# A helical minibinder against ribosomal protein uL18

The starting design is a 65-residue minibinder that lays its first helix across the strands of large ribosomal subunit protein uL18 from Legionella pneumophila. Binding has not been measured; every structure and effect described here is a computed prediction.

Target: MNKQNARHRRGLKAKALIRKTGRSRLVVYRSGVHIYSQIVKSDQLGDKVLVASSTIDKELRSSLTGKSKVEQASLVGQLLGKRAKAAGITQVAFDRAGYKYHGRVKALAEGAREAGLDF

Starting binder: SEEDEDDDEVRLQVEAMLMILRRRMPDDPDGRKAIELIEALVSRGNYRRARRIADALIERIEREQ

The predicted pose of the binder on its target:
């Protein structure tokens, strides 16, 4: 309960700062045993998801076998970066949605950078 | 509640889940019906219900792997 409230407050501040830059946001969240990431375009009319990647992606199934959760998060980030570049997106602002920058969140971000996203 | 930032976060989570679920369930009729329901709930602003259904569909997919 209190941890969700603190994460929410941290996410609000990060979102406000990123909106000032005009860059699309790379957003991460975890639900159960899975990790999700997406690139969101923000403007005054609202937010739109441009690309997404997750541990449930069919494209990753064979690649995830036998890997730790941190290794899996890296692959999710790499796939997100691949899809983002195919959509013409290279510069993003990382929005960790109030999560601390370590573990799976860090691995995902580093995977996205390895695939060529600039942030 | 109508301009709650939590609602916007839930909507974005569901939209990302939908992108991925569409790739996972193209030919399964029950999966297609679930995706259509999630989409309908999102269009009406019922993001929490949409997420609950998306979570249930993901759990089913995980059990079938």
């Amino acid at each position: 309960m209190n941890k969700q409230n603190a994460r929410h407050r941290r996410g609000l501040k990060a979102k406000a700062l990123i909106r000032k830059t005009g860059r699309s946001r790379l957003v991460v969240y975890r639900s159960g045993v899975h990790i999700y990431s997406q690139i969101v375009k923000s403007d005054q009319l609202g937010d739109k998801v441009l690309v997404a990647s997750s541990t449930i992606d069919k494209e990753l199934r064979s690649s995830l076998t036998g890997k730790s959760k941190v290794e899996q998060a890296s692959l999710v980030g790499q796939l997100l970066g691949k899809r983002a570049k195919a959509a013409g997106i290279t510069q993003v602002a990382f929005d960790r949605a109030g999560y601390k920058y370590h573990g799976r969140v860090k691995a995902l971000a580093e995977g996205a950078r390895e695939a060529g996203l600039d942030f | 509640s109508e301009e709650d930032e939590d609602d916007d976060e839930v909507r974005l989570q569901v939209e990302a889940m939908l992108m991925i679920l569409r790739r996972r369930m193209p030919d399964d009729p029950d999966g297609r019906k679930a995706i259509e329901l999630i989409e309908a709930l999102v269009s009406r602003g019922n993001y929490r219900r949409a997420r609950r259904i998306a979570d249930a569909l993901i759990e089913r997919i995980e059990r079938e792997q």

Along helix 1, binder L12, A16, M19 and I20 rest on a surface that includes target Q38, V40, V49, A52 and I56. At one end, binder E9 forms a salt bridge with target K15; at the other, binder R24 reaches the loop carrying target I56. From helix 3, binder I58 and E62 meet target Y36 and H34, respectively.

## The polar borders of helix 1

Round 1 pairs E9Q with R24E. Binder E9 supplies the salt bridge, while R24 hydrogen-bonds to the backbone of target I56 and lies against K58 and R61. Should the pair be adopted, the target is predicted to be held more weakly. The salt bridge disappears, and E24, despite bonding to the backbone of target K58, sits beside the similarly charged D57. Either change could be costly.

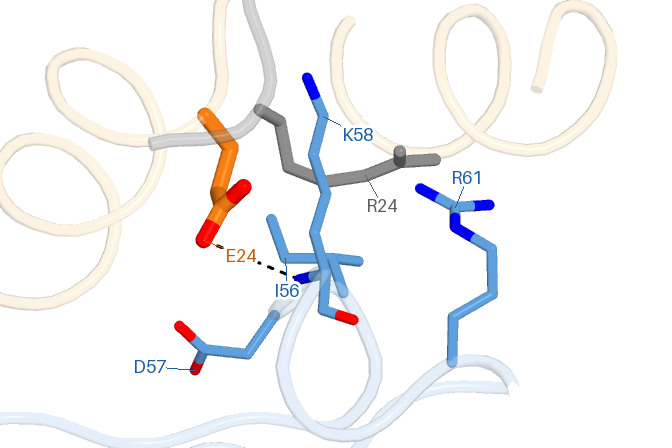
R24E beside target I56, D57, K58 and R61, with the old side chain in gray, the new in orange and target residues in blue. Only one of the repeated predictions is pictured each time, with dashes for its possible hydrogen bonds; the description keeps to bonds found in a majority of the models.

Round 2 enters E15D and D55S, where E15 rests on target V49 and D55 grazes target S31. Relative to the running best, predicted binding deteriorates. The shorter D15 scarcely reaches V49 and S55 has no lasting partner, suggesting a loss of peripheral packing.

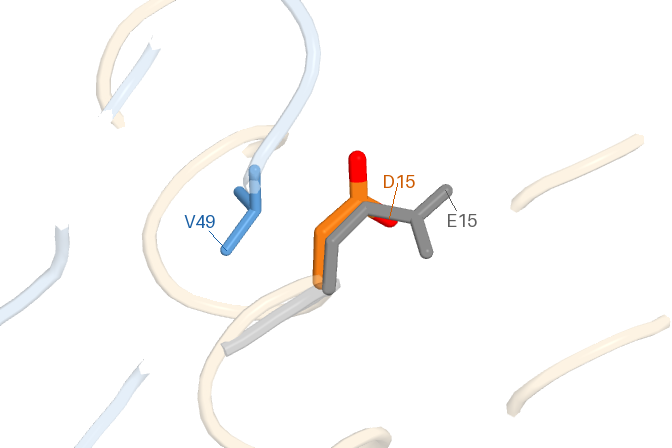
E15D beside target V49.

Round 3 brings D8N and Q13R. Binder D8 has no regular contact, and Q13 leans on target Y29. In a word, the computed result is better, and both mutations are carried forward. N8 hydrogen-bonds to target D47, R13 stays against Y29, and binder E9 gains packing with target K15. An amide can donate a hydrogen bond to an aspartate that would repel another acid, which may explain part of the gain.

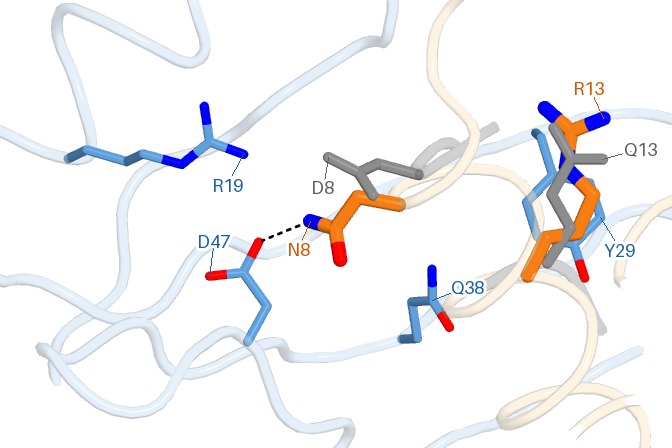
Q13R and D8N among target R19, Y29, Q38 and D47.

## The binder's opening loop and position 24

Round 4 combines D4H, at a position with no settled contact, and R24V, at the arginine bonded to target I56. With these adopted, the expected hold on the target is weaker. H4 finds no partner, and V24 only brushes target I56 and K58. Valine lacks arginine's reach and side-chain hydrogen-bond donors, a plausible source of the loss.

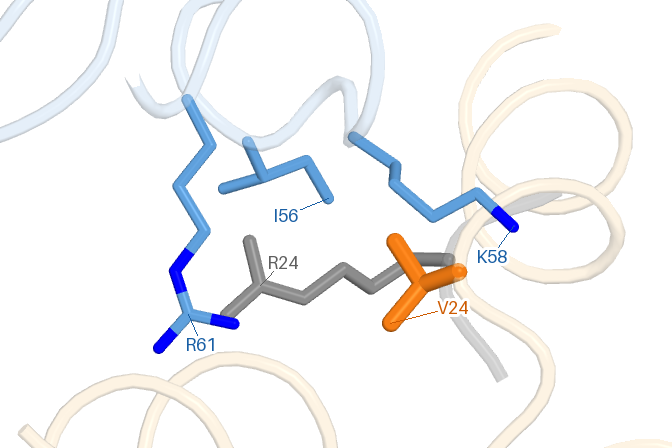
R24V near target I56, K58 and R61.

Round 5 repeats R24V alongside D6T; in the running best, D6 touches and hydrogen-bonds to target H8. Modelled binding deteriorates sharply. V24 again makes little contact, T6 hardly meets H8, and binder E9 loses a salt bridge it had acquired with target R25. The steeper fall than in round 4 suggests that D6T adds a cost.

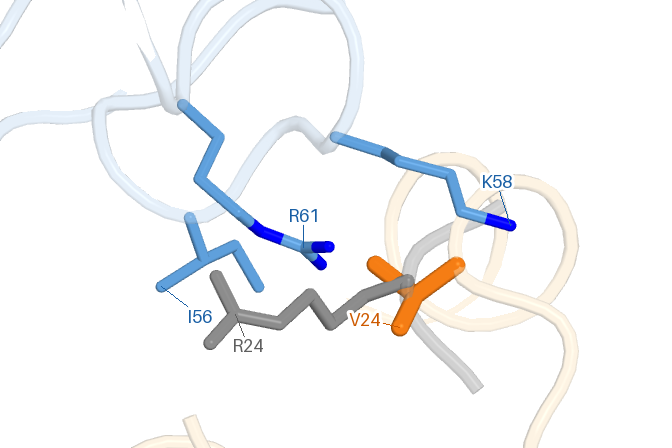
R24V with target I56, K58 and R61.

## The central face and its flanks

Round 6 introduces E5R and L12F. Binder E5 skims target H8, whereas L12 nestles among target V40, D47, K48 and V49. The prediction, in brief, is far worse. The binder takes a different pose, with R5 unengaged and F12 just reaching target D95. The ring may suit the site less well than leucine, though the charge reversal could also contribute.

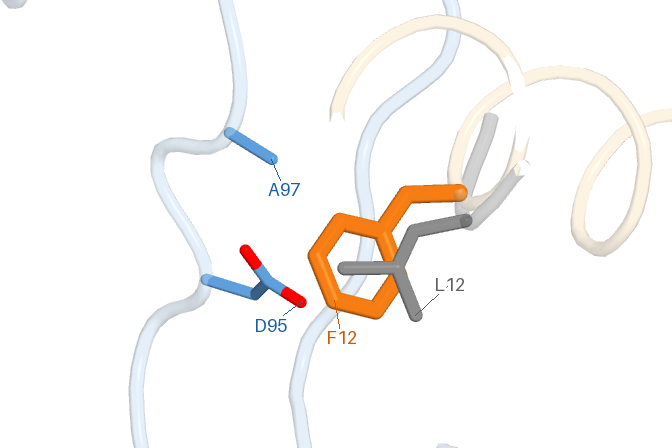
L12F near target D95 and A97, with the old binder laid onto the new pose.

Round 7 makes A16Q and I20S, where A16 faces target Q38 and I20 covers target A52, S53, S54, I56 and D57. Should both be adopted, the target is expected to be held far more weakly. No reliable placement of the binder emerges. Glutamine may crowd a close approach, while serine gives up much of isoleucine's nonpolar surface.

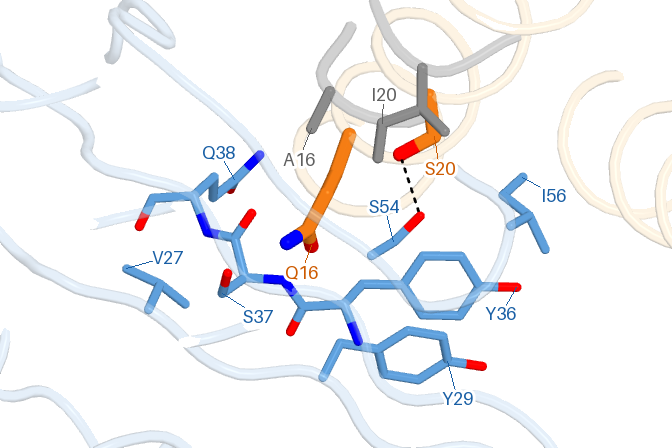
I20S and A16Q amid target Y29, Y36, Q38, S54 and I56.

Round 8 enters R11G and Q65R. Binder R11 hydrogen-bonds to the backbone of target D47, and Q65 lightly touches target R61. Against the running best, computed binding declines. The pose shifts, G11 loses contact, and binder E9 parts from target K15 and R25. R65 bonds to the backbone of target I56 but approaches the positive R61. The lost contacts and added repulsion probably outweigh that bond.

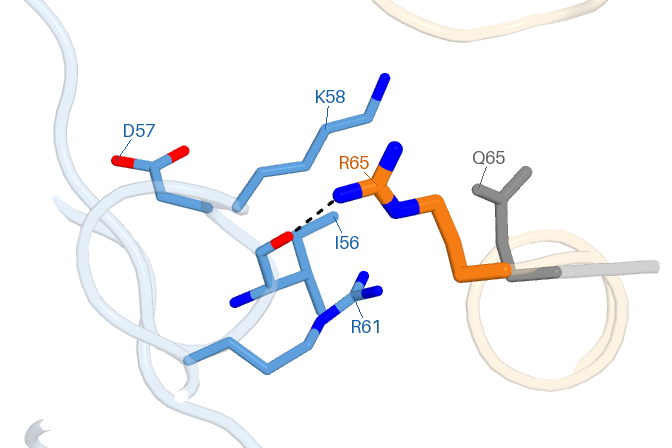
Q65R near target I56, D57, K58 and R61, with the old binder superimposed on the new pose.

Round 9 shortens two isoleucines through I20V and I58V. The first spans the target from A52 to D57, and the second meets target Y36 and I56. The predicted effect is roughly neutral, and the running best stays. V20 retains all its neighbours, while V58 keeps only target I56. A smaller branched, nonpolar side chain apparently suffices in both places.

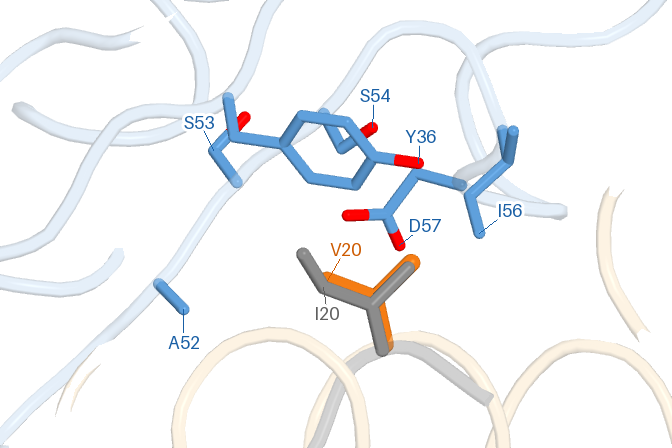
I20V among target Y36, A52, S53, S54, I56 and D57.

Round 10 tries L12Y and R13E, changing the leucine beside target V40 and V49 and the arginine on target Y29. If these are adopted, the modelled grip is much weaker. The binder cannot be placed with confidence, so contacts offer no explanation. A bulky polar ring may fit poorly, and glutamate generally suits an aromatic face less well than arginine.

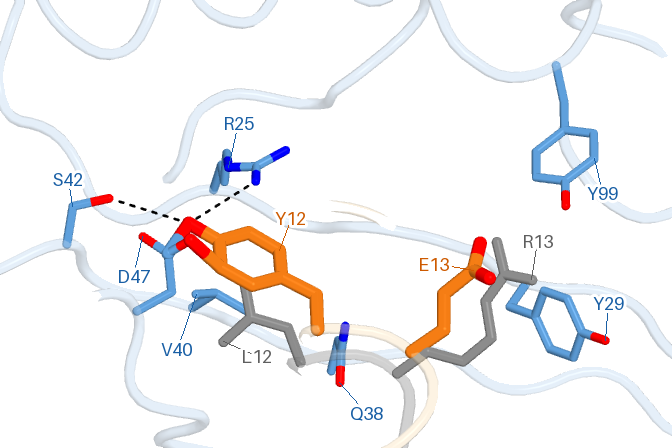
L12Y and R13E among target R25, Y29, Q38, V40 and D47.

Round 11 joins L12N, at the same leucine, with R24E, at the arginine bonded to target I56. Predicted binding falls below that of the running best. N12 touches target V40 and V49 and hydrogen-bonds to D47, but loses K48; E24 again approaches target D57. The new bonding seemingly cannot repay reduced nonpolar packing, repulsion between acids, or both.

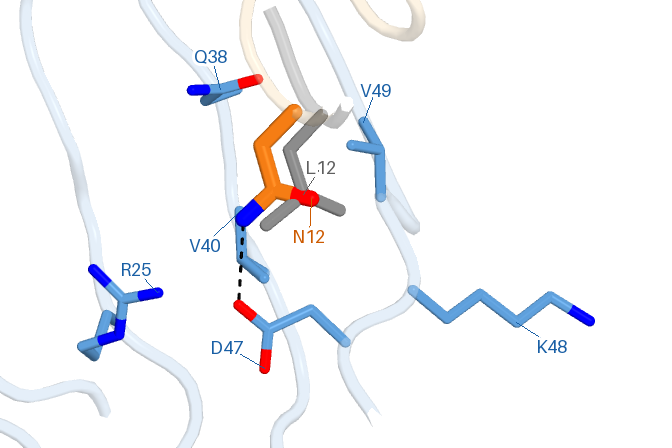
L12N among target V40, D47, K48 and V49.

Round 12 trims two side chains with A16G and E62D. Binder A16 lies against target Q38, and E62 hydrogen-bonds to target H34. Summed up in a word, the prediction is better, and both mutations join the running best. G16 only skims target Q38, V49 and A52, D62 preserves the H34 bond, and the backbone of binder L12 gains a hydrogen bond to Q38. Removing the methyl group may make room for that bond, although neither mutation is tested alone.

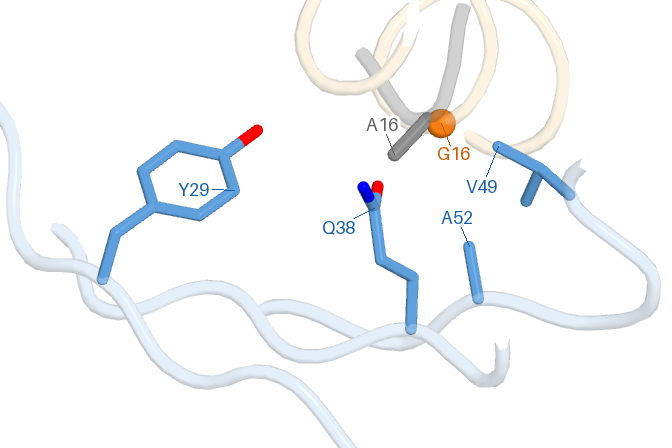
A16G facing target Y29, Q38, V49 and A52.

Round 13 applies G16H and R24L, replacing the lightly touching glycine and the arginine at target I56 and K58. Should they be adopted, a much weaker hold is predicted. H16 presses on target Y36, S37, Q38 and A52, while L24 makes only glancing contact. The pose shifts, and binder L12, M19 and I20 each lose some packing, as though histidine were wedging the surfaces apart. The missing arginine bond may compound this.

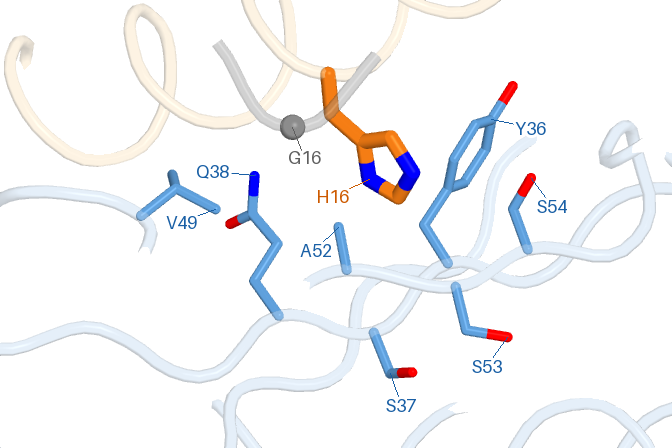
G16H facing target Y36, S37, Q38 and A52.

## Helix 3 and the strand around target V49

Round 14 enters D4H and I58V. Binder D4 now rests on target H8 and bonds to it through the backbone, while I58 touches target I56. Computed binding persists essentially unchanged, and neither mutation is kept. H4 leaves H8 and V58 stays on I56, so this particular loop contact appears dispensable.

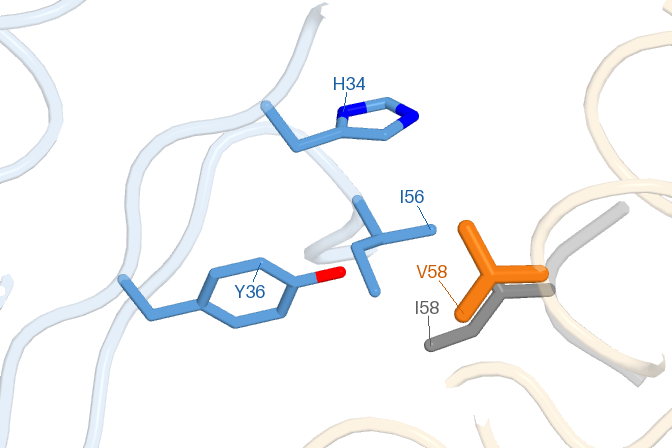
I58V near target H34, Y36 and I56.

Round 15 couples I58V with M19L, whose methionine stretches along target V49, L50, V51 and A52. The modelled verdict is about neutral, leaving the running best in place. V58 still meets target I56, and L19 gives up only target L50. Leucine probably covers enough of this nonpolar strip to stand in for methionine.

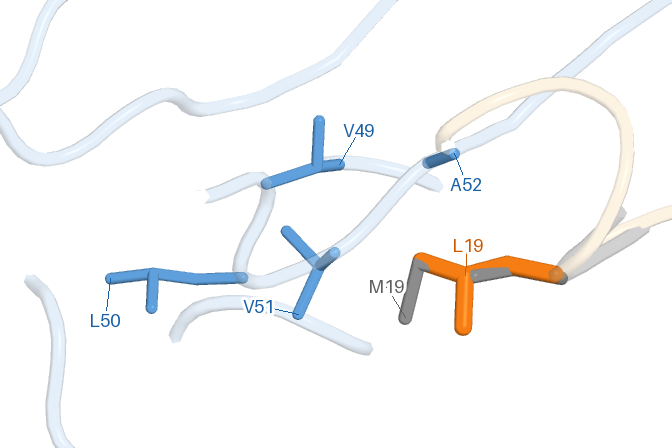
M19L along target V49, L50, V51 and A52.

Round 16 changes that methionine through M19F, together with D4H at the contact with target H8. Were these adopted, the target would be held about equally tightly in the prediction; the running best stands. H4 disengages, and F19 keeps target V51 and A52 while trading V49 and L50 for R83. The site seems open enough to take varied hydrophobic shapes.

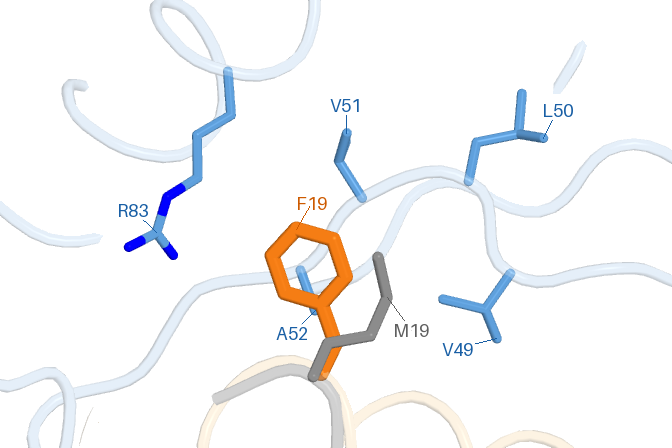
M19F beside target V49, L50, V51, A52 and R83.

## Position 12 and the outer contacts

Round 17 enters L12P and R23E. Binder L12 provides both packing and the backbone bond to target Q38, while R23 lies against the similarly charged target R83. Expected binding deteriorates greatly, and no dependable pose is found. Proline likely distorts helix 1, which would mask any benefit from placing an acid near R83.

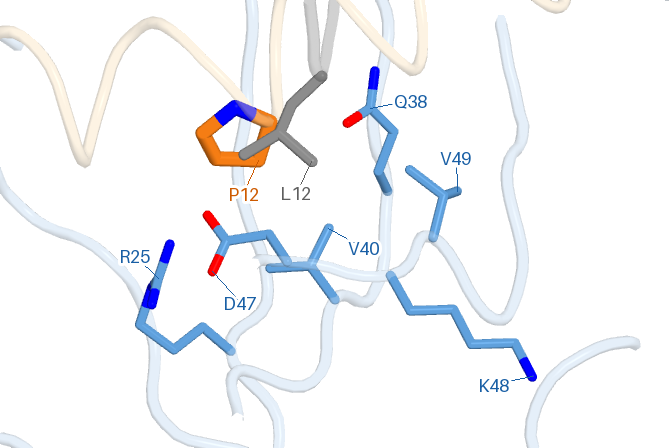
L12P among target Q38, V40, D47, K48 and V49.

Round 18 pairs L12F, at that same leucine, with D62Y, at the aspartate bonded to target H34. In a word, the predicted outcome is worse. F12 keeps target Q38, V40 and D47 but loses K48 and V49, and binder N8 and R11 lose their bonds to D47. Y62 spreads over target V33, H34 and T55, bonding to Q72 and the V33 backbone. These and other added contacts apparently fail to offset the disturbance around target D47.

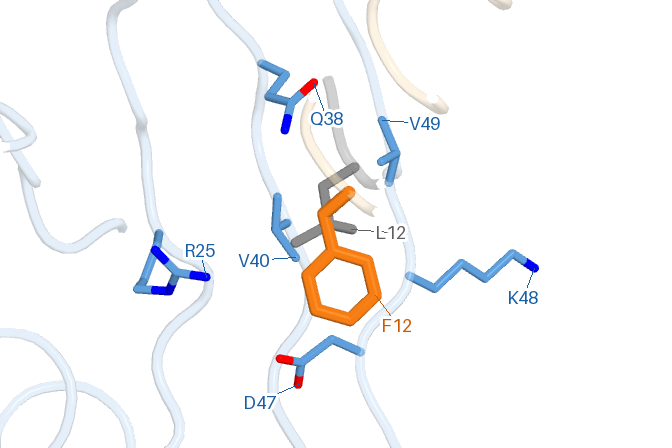
L12F among target Q38, V40, D47, K48 and V49.

## What uL18 asks of a binder

The overall best design comes from round 12 and carries D8N, Q13R, A16G and E62D. Its interface is modelled with confidence, and it is predicted to bind far better than the start.

Final binder: SEEDEDDNEVRLRVEGMLMILRRRMPDDPDGRKAIELIEALVSRGNYRRARRIADALIERIDREQ

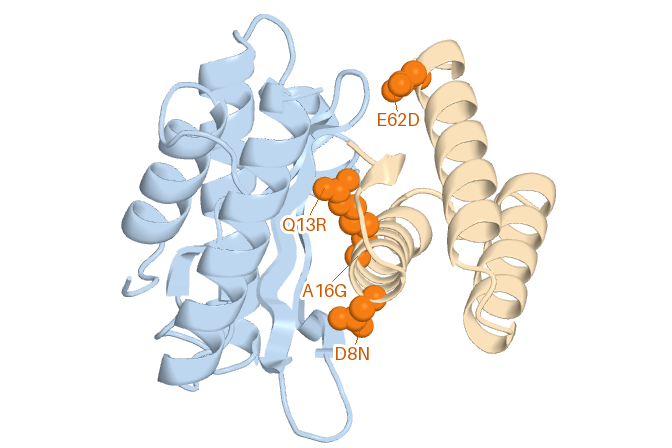
The final complex, with the target in pale blue, the binder in pale orange and side chains that differ from the start as orange spheres.

The predictions favor a helix lying close against the target's strands, although paired mutations make each positional preference an inference. Its core is leucine at binder position 12 beside target V40 and V49, a very small residue at 16 opposite target Q38, and hydrophobic residues at 19 and 20. Methionine, leucine or phenylalanine serves at 19, and isoleucine or valine at both 20 and 58.

Around this core, the favored design sets binder N8 and R11 against target D47, E9 against target K15 and R25, R13 on target Y29, R24 at the backbone of target I56, and D62 on target H34. The predictions discourage aromatic, polar or proline replacements at binder position 12, bulk at 16, serine at 20, and acidic or nonpolar replacements at 24. They also give reason for caution in altering binder D6, R11 or E15.